Fitting an antibody to a charged helical surface of a hemerythrin-like protein

A helical surface that mixes arginines and glutamates with exposed nonpolar side chains poses an awkward problem. A binder must cover the greasy patches while replacing the water it strips from charges of both signs. Here that surface belonged to a hemerythrin-like domain-containing protein from Nocardia terpenica, and the binder was an antibody Fv. The structures and binding effects described, however plausible, were computed and not measured.

Target sequence: MMILVHNAFRRDLNRLRIIATDAATDPAALAALRTAWQTFSEYLVIHHTAEDDTLWPISGERLGDRTDRATLLTDMVDEHAQLDPLLAAVETDLAEGHTSVLPMRFERLAEVLVAHLDHEETAALPLTRSRH

Starting antibody: VH: EVQLQESGPSLVKPSQTLSLTCSVTGDSISSFGWSWIRKFPGNKLEYMGYISSQGNTFYHPSLKSRISITRDTSKNQHYLQLSSVTTEDTATYYCANFSLEYWGEGTLVTVSA VL: DIVLTQSPATLSVTPGDSVSLSCRASQSVGEFLHWYQQKSHESPRLLIKYISSLESGIPSRFSGSGSGTDFTLSINSVETEDFGMYFCQQDNDAPWTFGGGTKLEIK

A model of the two together, with the target as the first chain:
């Protein structure tokens, strides 16, 4: 389940990156980008909120005898928080029409988000498997 | 443990093209863009440009007529070309990932007649 | 272009001192202000990203603060390995720019 959702985020993020290259010169591309961004960002926030509120607390109990449990949960929460300024920057650029910087914004977002998703899958994989 | 290593000539004559290679080894950072940075004598750092994971480029406006950043994903390498160099292009050149978290060791390139 | 002005240019201190390094931007860079350390014969090393987020593996004696145009890197109780150059960097607006650096040296 988590890997399928993460692969959807990776796919949709790649689509956003492609659309963003055209947004400065193509009004239809900008309109498509705004719509796709709204859906992507809303779903990402929902996903991370569910992880922070439910998944990490429950997973922490399953890792409870390990000395690094607090570090794992702190890392995940911190990595979610690192996304906040990147998401806000895209929102501002789209709202104010700063379209020439959008390809750079999405490249930065992709680097941070994909690294986070990879870390989450590695660290949380034992907790998402019901048997192995 | 991602490692980046610059390679290329250390001496280039004025008006020639400076060509550098960045080789990436270790775990792949295939979703990253790649950056080039240089440090002039006197400790001034200049961001030169990047190539994105999609192959799109951004170049510093002052270099845009002379710079080319390309890559070969099959060799896990990316390349910097800077044409029509002058002595003012003498610097230590670094490659890095897009977010500038992982840097190569740097290579000094001297432009001299 | 956004100019980042770092001060002081050189700061001479004794190990154990606490110090603050200033970075001022010619216009707002939002949260897109980062700090790098570079020691002699080494590559730059990312210390702090997004004003105050400490990079993994960086000692907690380093901290960052500020907003808008005025930013500070603080080192609580300087250690001998901390001497070197410190640069701020912005990636809010293209072209991305670095400050001129502050040299932290032993008194």

HC and LC mark the antibody's heavy and light chains, each numbered sequentially; residues without either label belong to the target.

In the starting model, HC Asn97 and HC Ser99 hydrogen-bonded to Glu111, while HC Phe98 lay across Met104, Glu107 and Arg108. LC Asp91 formed a salt bridge with Arg108, and LC Phe32 covered Pro85, Leu86 and Ala89. Each candidate was made from the running best and compared with it.

The first candidate, HC F32N with LC N92Q, was predicted to be very harmful. HC Phe32 in CDR-H1 had rested against Glu111, and LC Asn92 in CDR-L3 had made side-chain and backbone hydrogen bonds with Arg105. One mutation removed a ring and the other lengthened an amide side chain, but no reliable pose emerged, and the blame could not be divided.

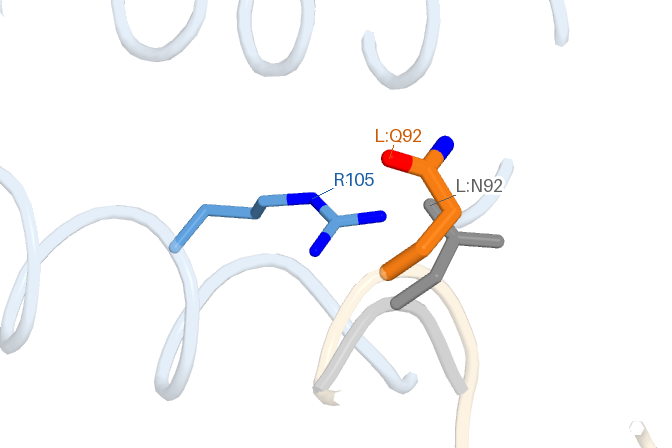
LC N92Q beside Arg105, with the old side chain gray, the new one orange and the target blue. Here and below, any dashes link polar atoms that lie close in one sampled model; the text counts only contacts that most of the models share.

HC S99R with LC N92D was strongly disfavored by the calculation. On paper the charges matched: arginine replaced the CDR-H3 serine bonded to Glu111, and aspartate replaced the asparagine bonded to Arg105. Perhaps arginine was too bulky for the serine's place, but with two mutations and no trustworthy complex, that remained a guess.

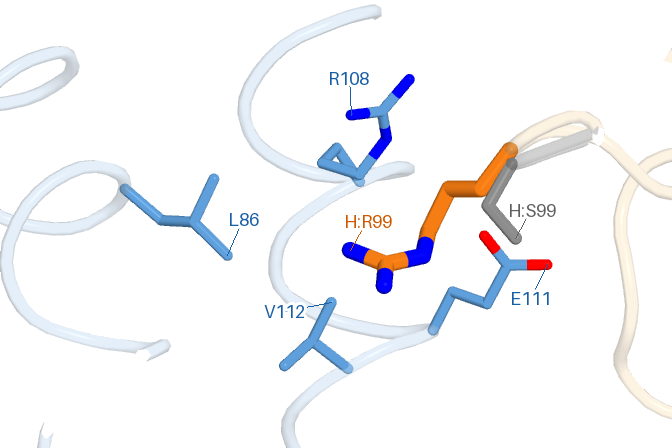
HC S99R laid onto the earlier pose, near Leu86, Arg108, Glu111 and Val112.

HC F32D alone was predicted to be harmful. It put a carboxylate where the ring had met Glu111, so lost packing and charge repulsion were both reasonable suspects. The antibody's placement was too uncertain to reveal new contacts.

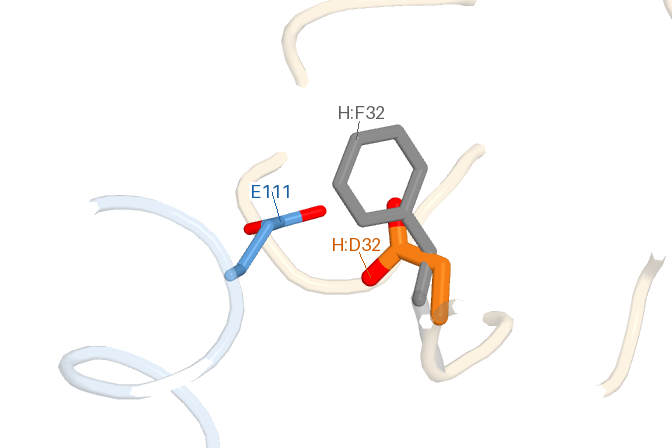
HC F32D superimposed on the earlier pose beside Glu111.

The calculation disfavored the pairing of HC N97H and LC N92F. Both mutations exchanged a small amide for a ring, the first at a hydrogen bond to Glu111 and the second at those to Arg105. No dependable pose showed which ring, if either, fitted.

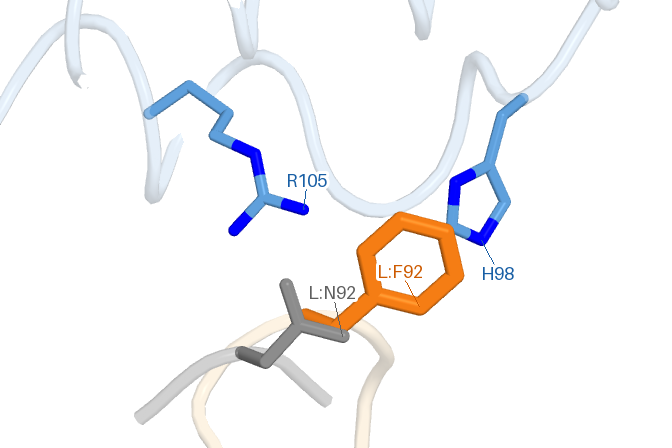
LC N92F with target residues His98 and Arg105.

HC S31Q was predicted to be helpful and became the running best. The CDR-H1 serine had only grazed Arg17, whereas the glutamine made a backbone hydrogen bond with it. HC Phe98 also gained a backbone bond to Glu111, though HC Ser52 eased away from Glu107. Since both gains involved backbone, the benefit may have come from a subtle reseating of the loops.

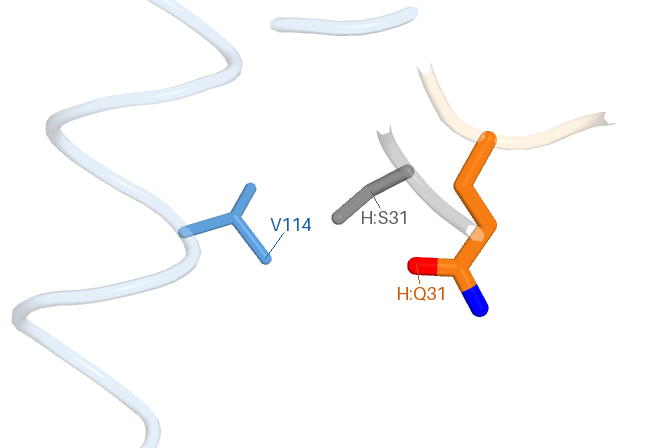
HC S31Q shown with target Val114.

On that background, HC F32G was predicted to be harmful. The phenylalanine had covered Glu111 and Val114; glycine merely brushed Glu107, and the neighboring bond from HC Gln31 to Arg17 disappeared. The ring probably supported the loop as well as supplying contact surface.

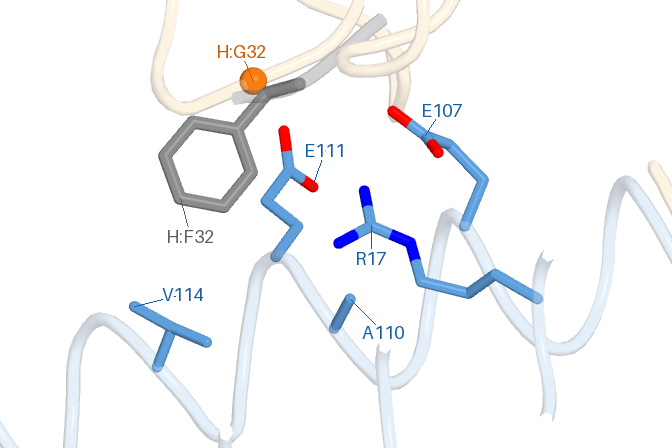
HC F32G among Arg17, Glu107, Ala110, Glu111 and Val114.

A candidate combining HC S53E and LC F32L was disfavored by the calculation. In CDR-H2, HC Ser53 had hydrogen-bonded to both Arg17 and Glu107, a job suited to a hydroxyl that can donate and accept. Glutamate kept only a faint contact with Arg17. In CDR-L1, leucine skimmed the Leu86 and Ala89 patch on which phenylalanine had sat. Backbone bonds from HC Gln31 to Arg17 and HC Gly33 to Glu107 also went, and new contacts at Met104 and Arg105 evidently did not compensate. Either mutation could have been responsible.

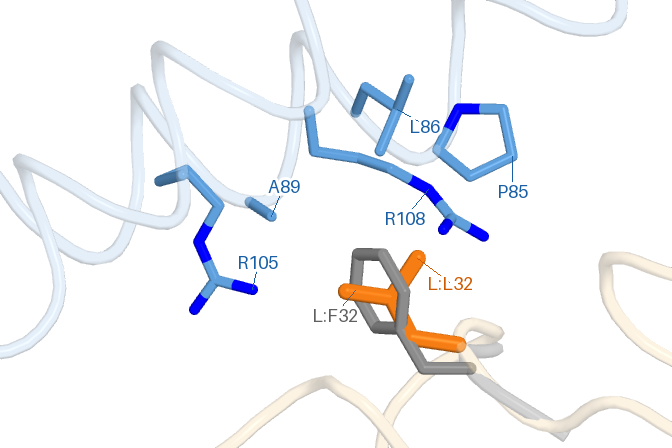
LC F32L facing Pro85, Leu86, Ala89, Arg105 and Arg108.

HC F32L was predicted to be very harmful. Leucine preserved the hydrophobic character of the ring that had lain on Glu111 and Val114, yet no convincing complex formed in the model. Taken with aspartate and glycine, this suggested that the position needed phenylalanine's broad, flat shape.

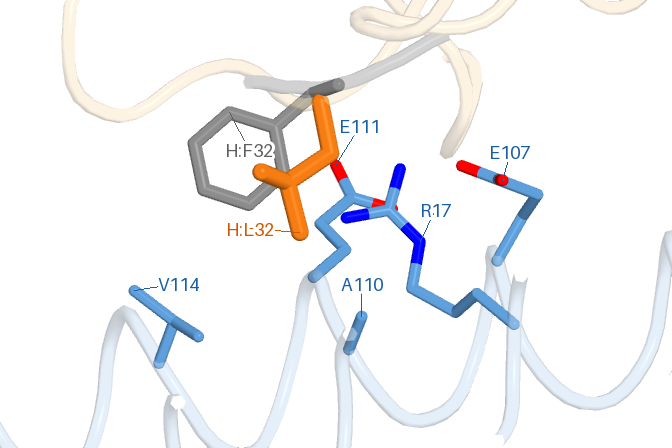
HC F32L surrounded by Arg17, Glu107, Ala110, Glu111 and Val114.

The calculation disfavored HC Y50F, which removed a hydroxyl from CDR-H2. The ring went from a marginal contact with Met104 to packing against it, HC Phe58 joined it there, and LC Asp91 gained a backbone bond to Arg105. These apparent gains did not explain the outcome.

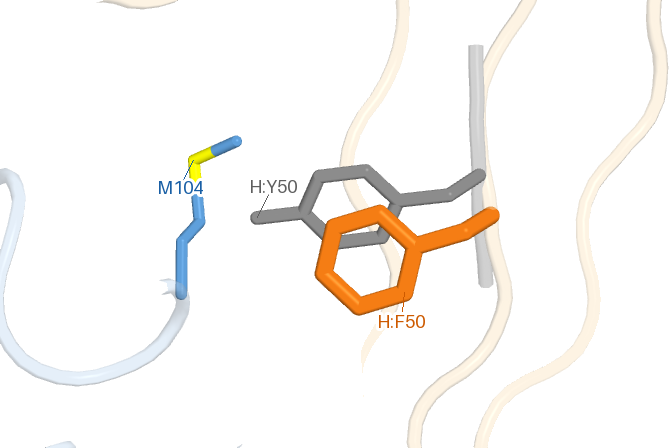
HC Y50F next to target Met104.

HC F98V, in CDR-H3, was predicted to be harmful. Valine retained Glu107, Arg108 and the backbone bond to Glu111, and added packing on Glu111, but no longer reached Met104. Although other contacts appeared, including HC Tyr50 against Met104, LC Phe32 lost Leu86 and LC Asn92 lost its side-chain bond to Arg105. The larger ring may have helped seat both chains together.

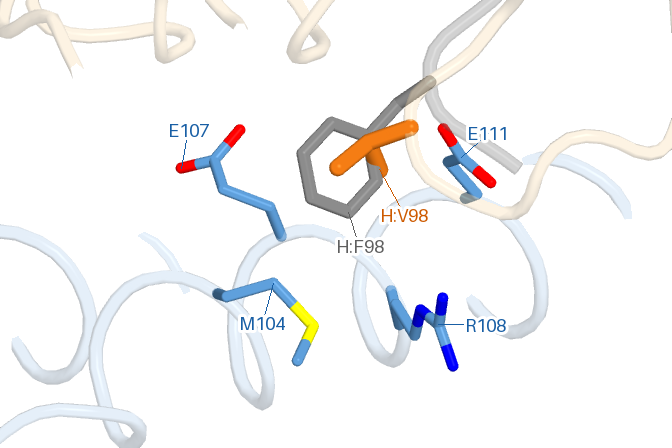
HC F98V with Met104, Glu107, Arg108 and Glu111.

LC N92Y with LC A94Q was favored by the calculation, and both joined HC S31Q in the running best. Tyrosine kept the backbone bond to Arg105 and traded the amide's hydrogen bond for packing, plausibly because aromatic rings sit well against arginine. LC Gln94 just reached Met104, where alanine had made no lasting contact. Neither CDR-L3 mutation was tried alone, so the credit belonged to the pair.

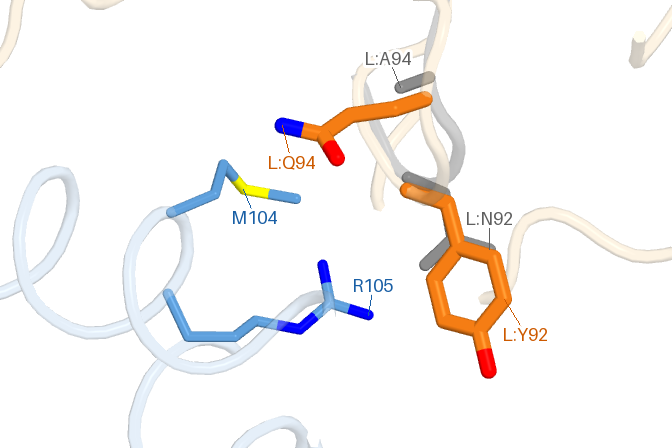
LC N92Y and LC A94Q alongside Met104 and Arg105.

LC S53K was predicted to be harmless but offered no advantage, and was not kept. Neither serine nor lysine at this CDR-L2 position engaged the target steadily, so the added charge presumably stayed in solvent. LC Phe32 picked up contact with Pro85 without evident benefit.

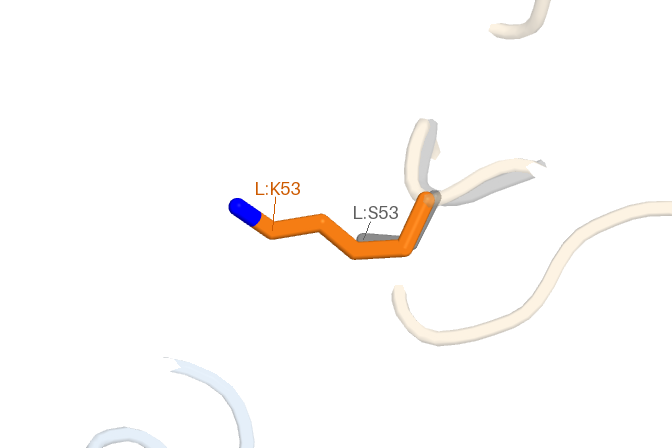
LC S53K, with no target residue near enough to draw.

The calculation neither favored nor disfavored LC Y92F, and tyrosine stayed. The backbone bond to Arg105 survived, while close packing on that arginine was lost, as was contact between HC Phe32 and Ala110. Both the hydroxyl and the snug ring contact therefore seemed dispensable. This tolerance also cast suspicion on HC N97H in the earlier pairing with LC N92F, although the background differed.

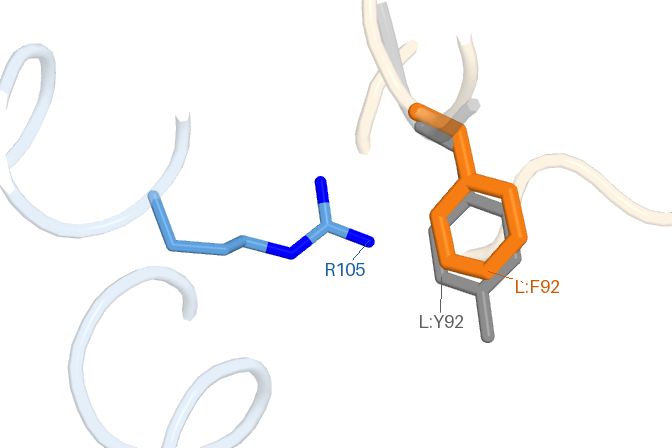
LC Y92F beside target Arg105.

Together, HC Q31Y and LC W96F were predicted to be harmful. HC Tyr31 gave up the backbone bond to Arg17 and settled on Val114, while HC Phe32 lost Val114 and Ala110, as though the rings competed. CDR-H1 gained hydrogen bonds to Asp118 and Glu111, consistent with a shifted loop. In CDR-L3, phenylalanine met Met104 as tryptophan had, now joined by LC Gln94. The visible losses lay in the heavy chain, but neither mutation was isolated.

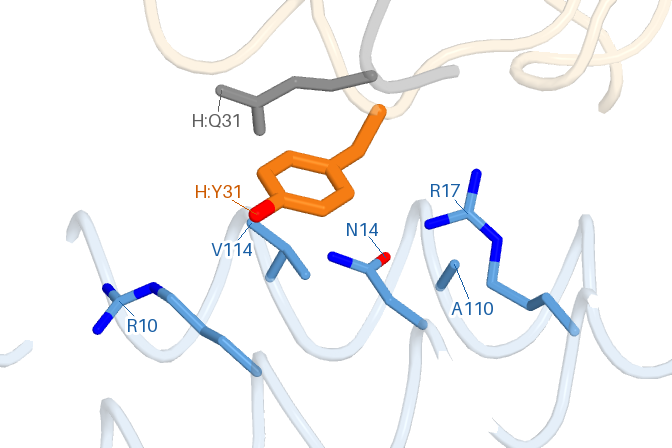
HC Q31Y near Arg10, Asn14, Arg17, Ala110 and Val114.

The calculation favored HC S52L, which entered the running best. This CDR-H2 serine had scarcely reached Glu107, whereas leucine lay against both Pro103 and Glu107. A proline ring and a glutamate's methylenes offer nonpolar surface, and covering it apparently outweighed the loss of hydrogen bonds from HC Phe98 to Glu111 and LC Lys49 to Gln82.

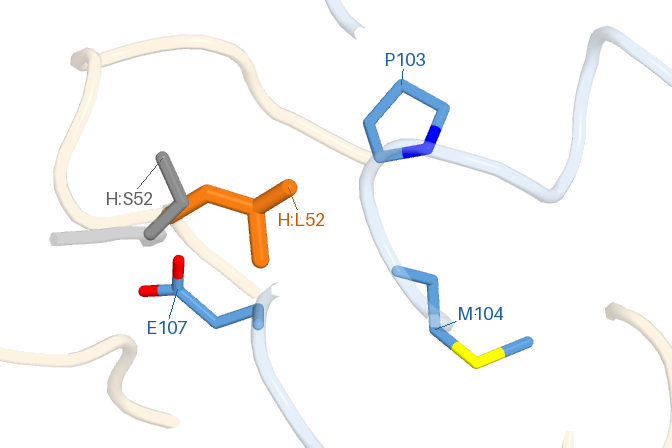
HC S52L with Pro103, Met104 and Glu107.

The best design overall carried HC S31Q, HC S52L, LC N92Y and LC A94Q, and the calculation strongly favored it over the start.

Final antibody: VH: EVQLQESGPSLVKPSQTLSLTCSVTGDSISQFGWSWIRKFPGNKLEYMGYILSQGNTFYHPSLKSRISITRDTSKNQHYLQLSSVTTEDTATYYCANFSLEYWGEGTLVTVSA VL: DIVLTQSPATLSVTPGDSVSLSCRASQSVGEFLHWYQQKSHESPRLLIKYISSLESGIPSRFSGSGSGTDFTLSINSVETEDFGMYFCQQDYDQPWTFGGGTKLEIK

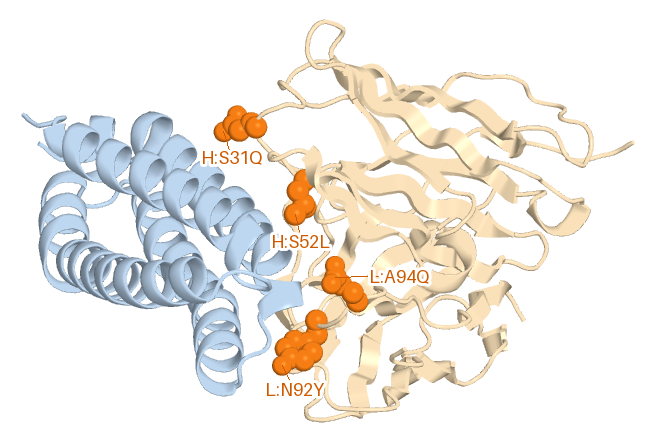
The whole final complex, with the target pale blue, the antibody pale orange and the mutated side chains as orange spheres.

Against this target, the predictions favored an interface that kept compact polar partners for the charges: HC Asn97 and HC Ser99 at Glu111, HC Ser53 between Arg17 and Glu107, and LC Asp91 at Arg108, although none was varied alone. The clearest preferences were for phenylalanine at HC 32, over Ala110, Glu111 and Val114, and at HC 98, across Met104, Glu107 and Arg108. LC Phe32 and LC Trp96 added cover on the Leu86 patch and Met104. Around that core, the models preferred glutamine at HC 31, tyrosine at HC 50, leucine at HC 52, and either tyrosine or phenylalanine at LC 92 alongside LC Gln94. They argued against shrinking the central rings or removing the HC Tyr50 hydroxyl. Every candidate that put a new charge at a contacting position was also disfavored, even when an opposite charge lay nearby, though most of those carried a second mutation.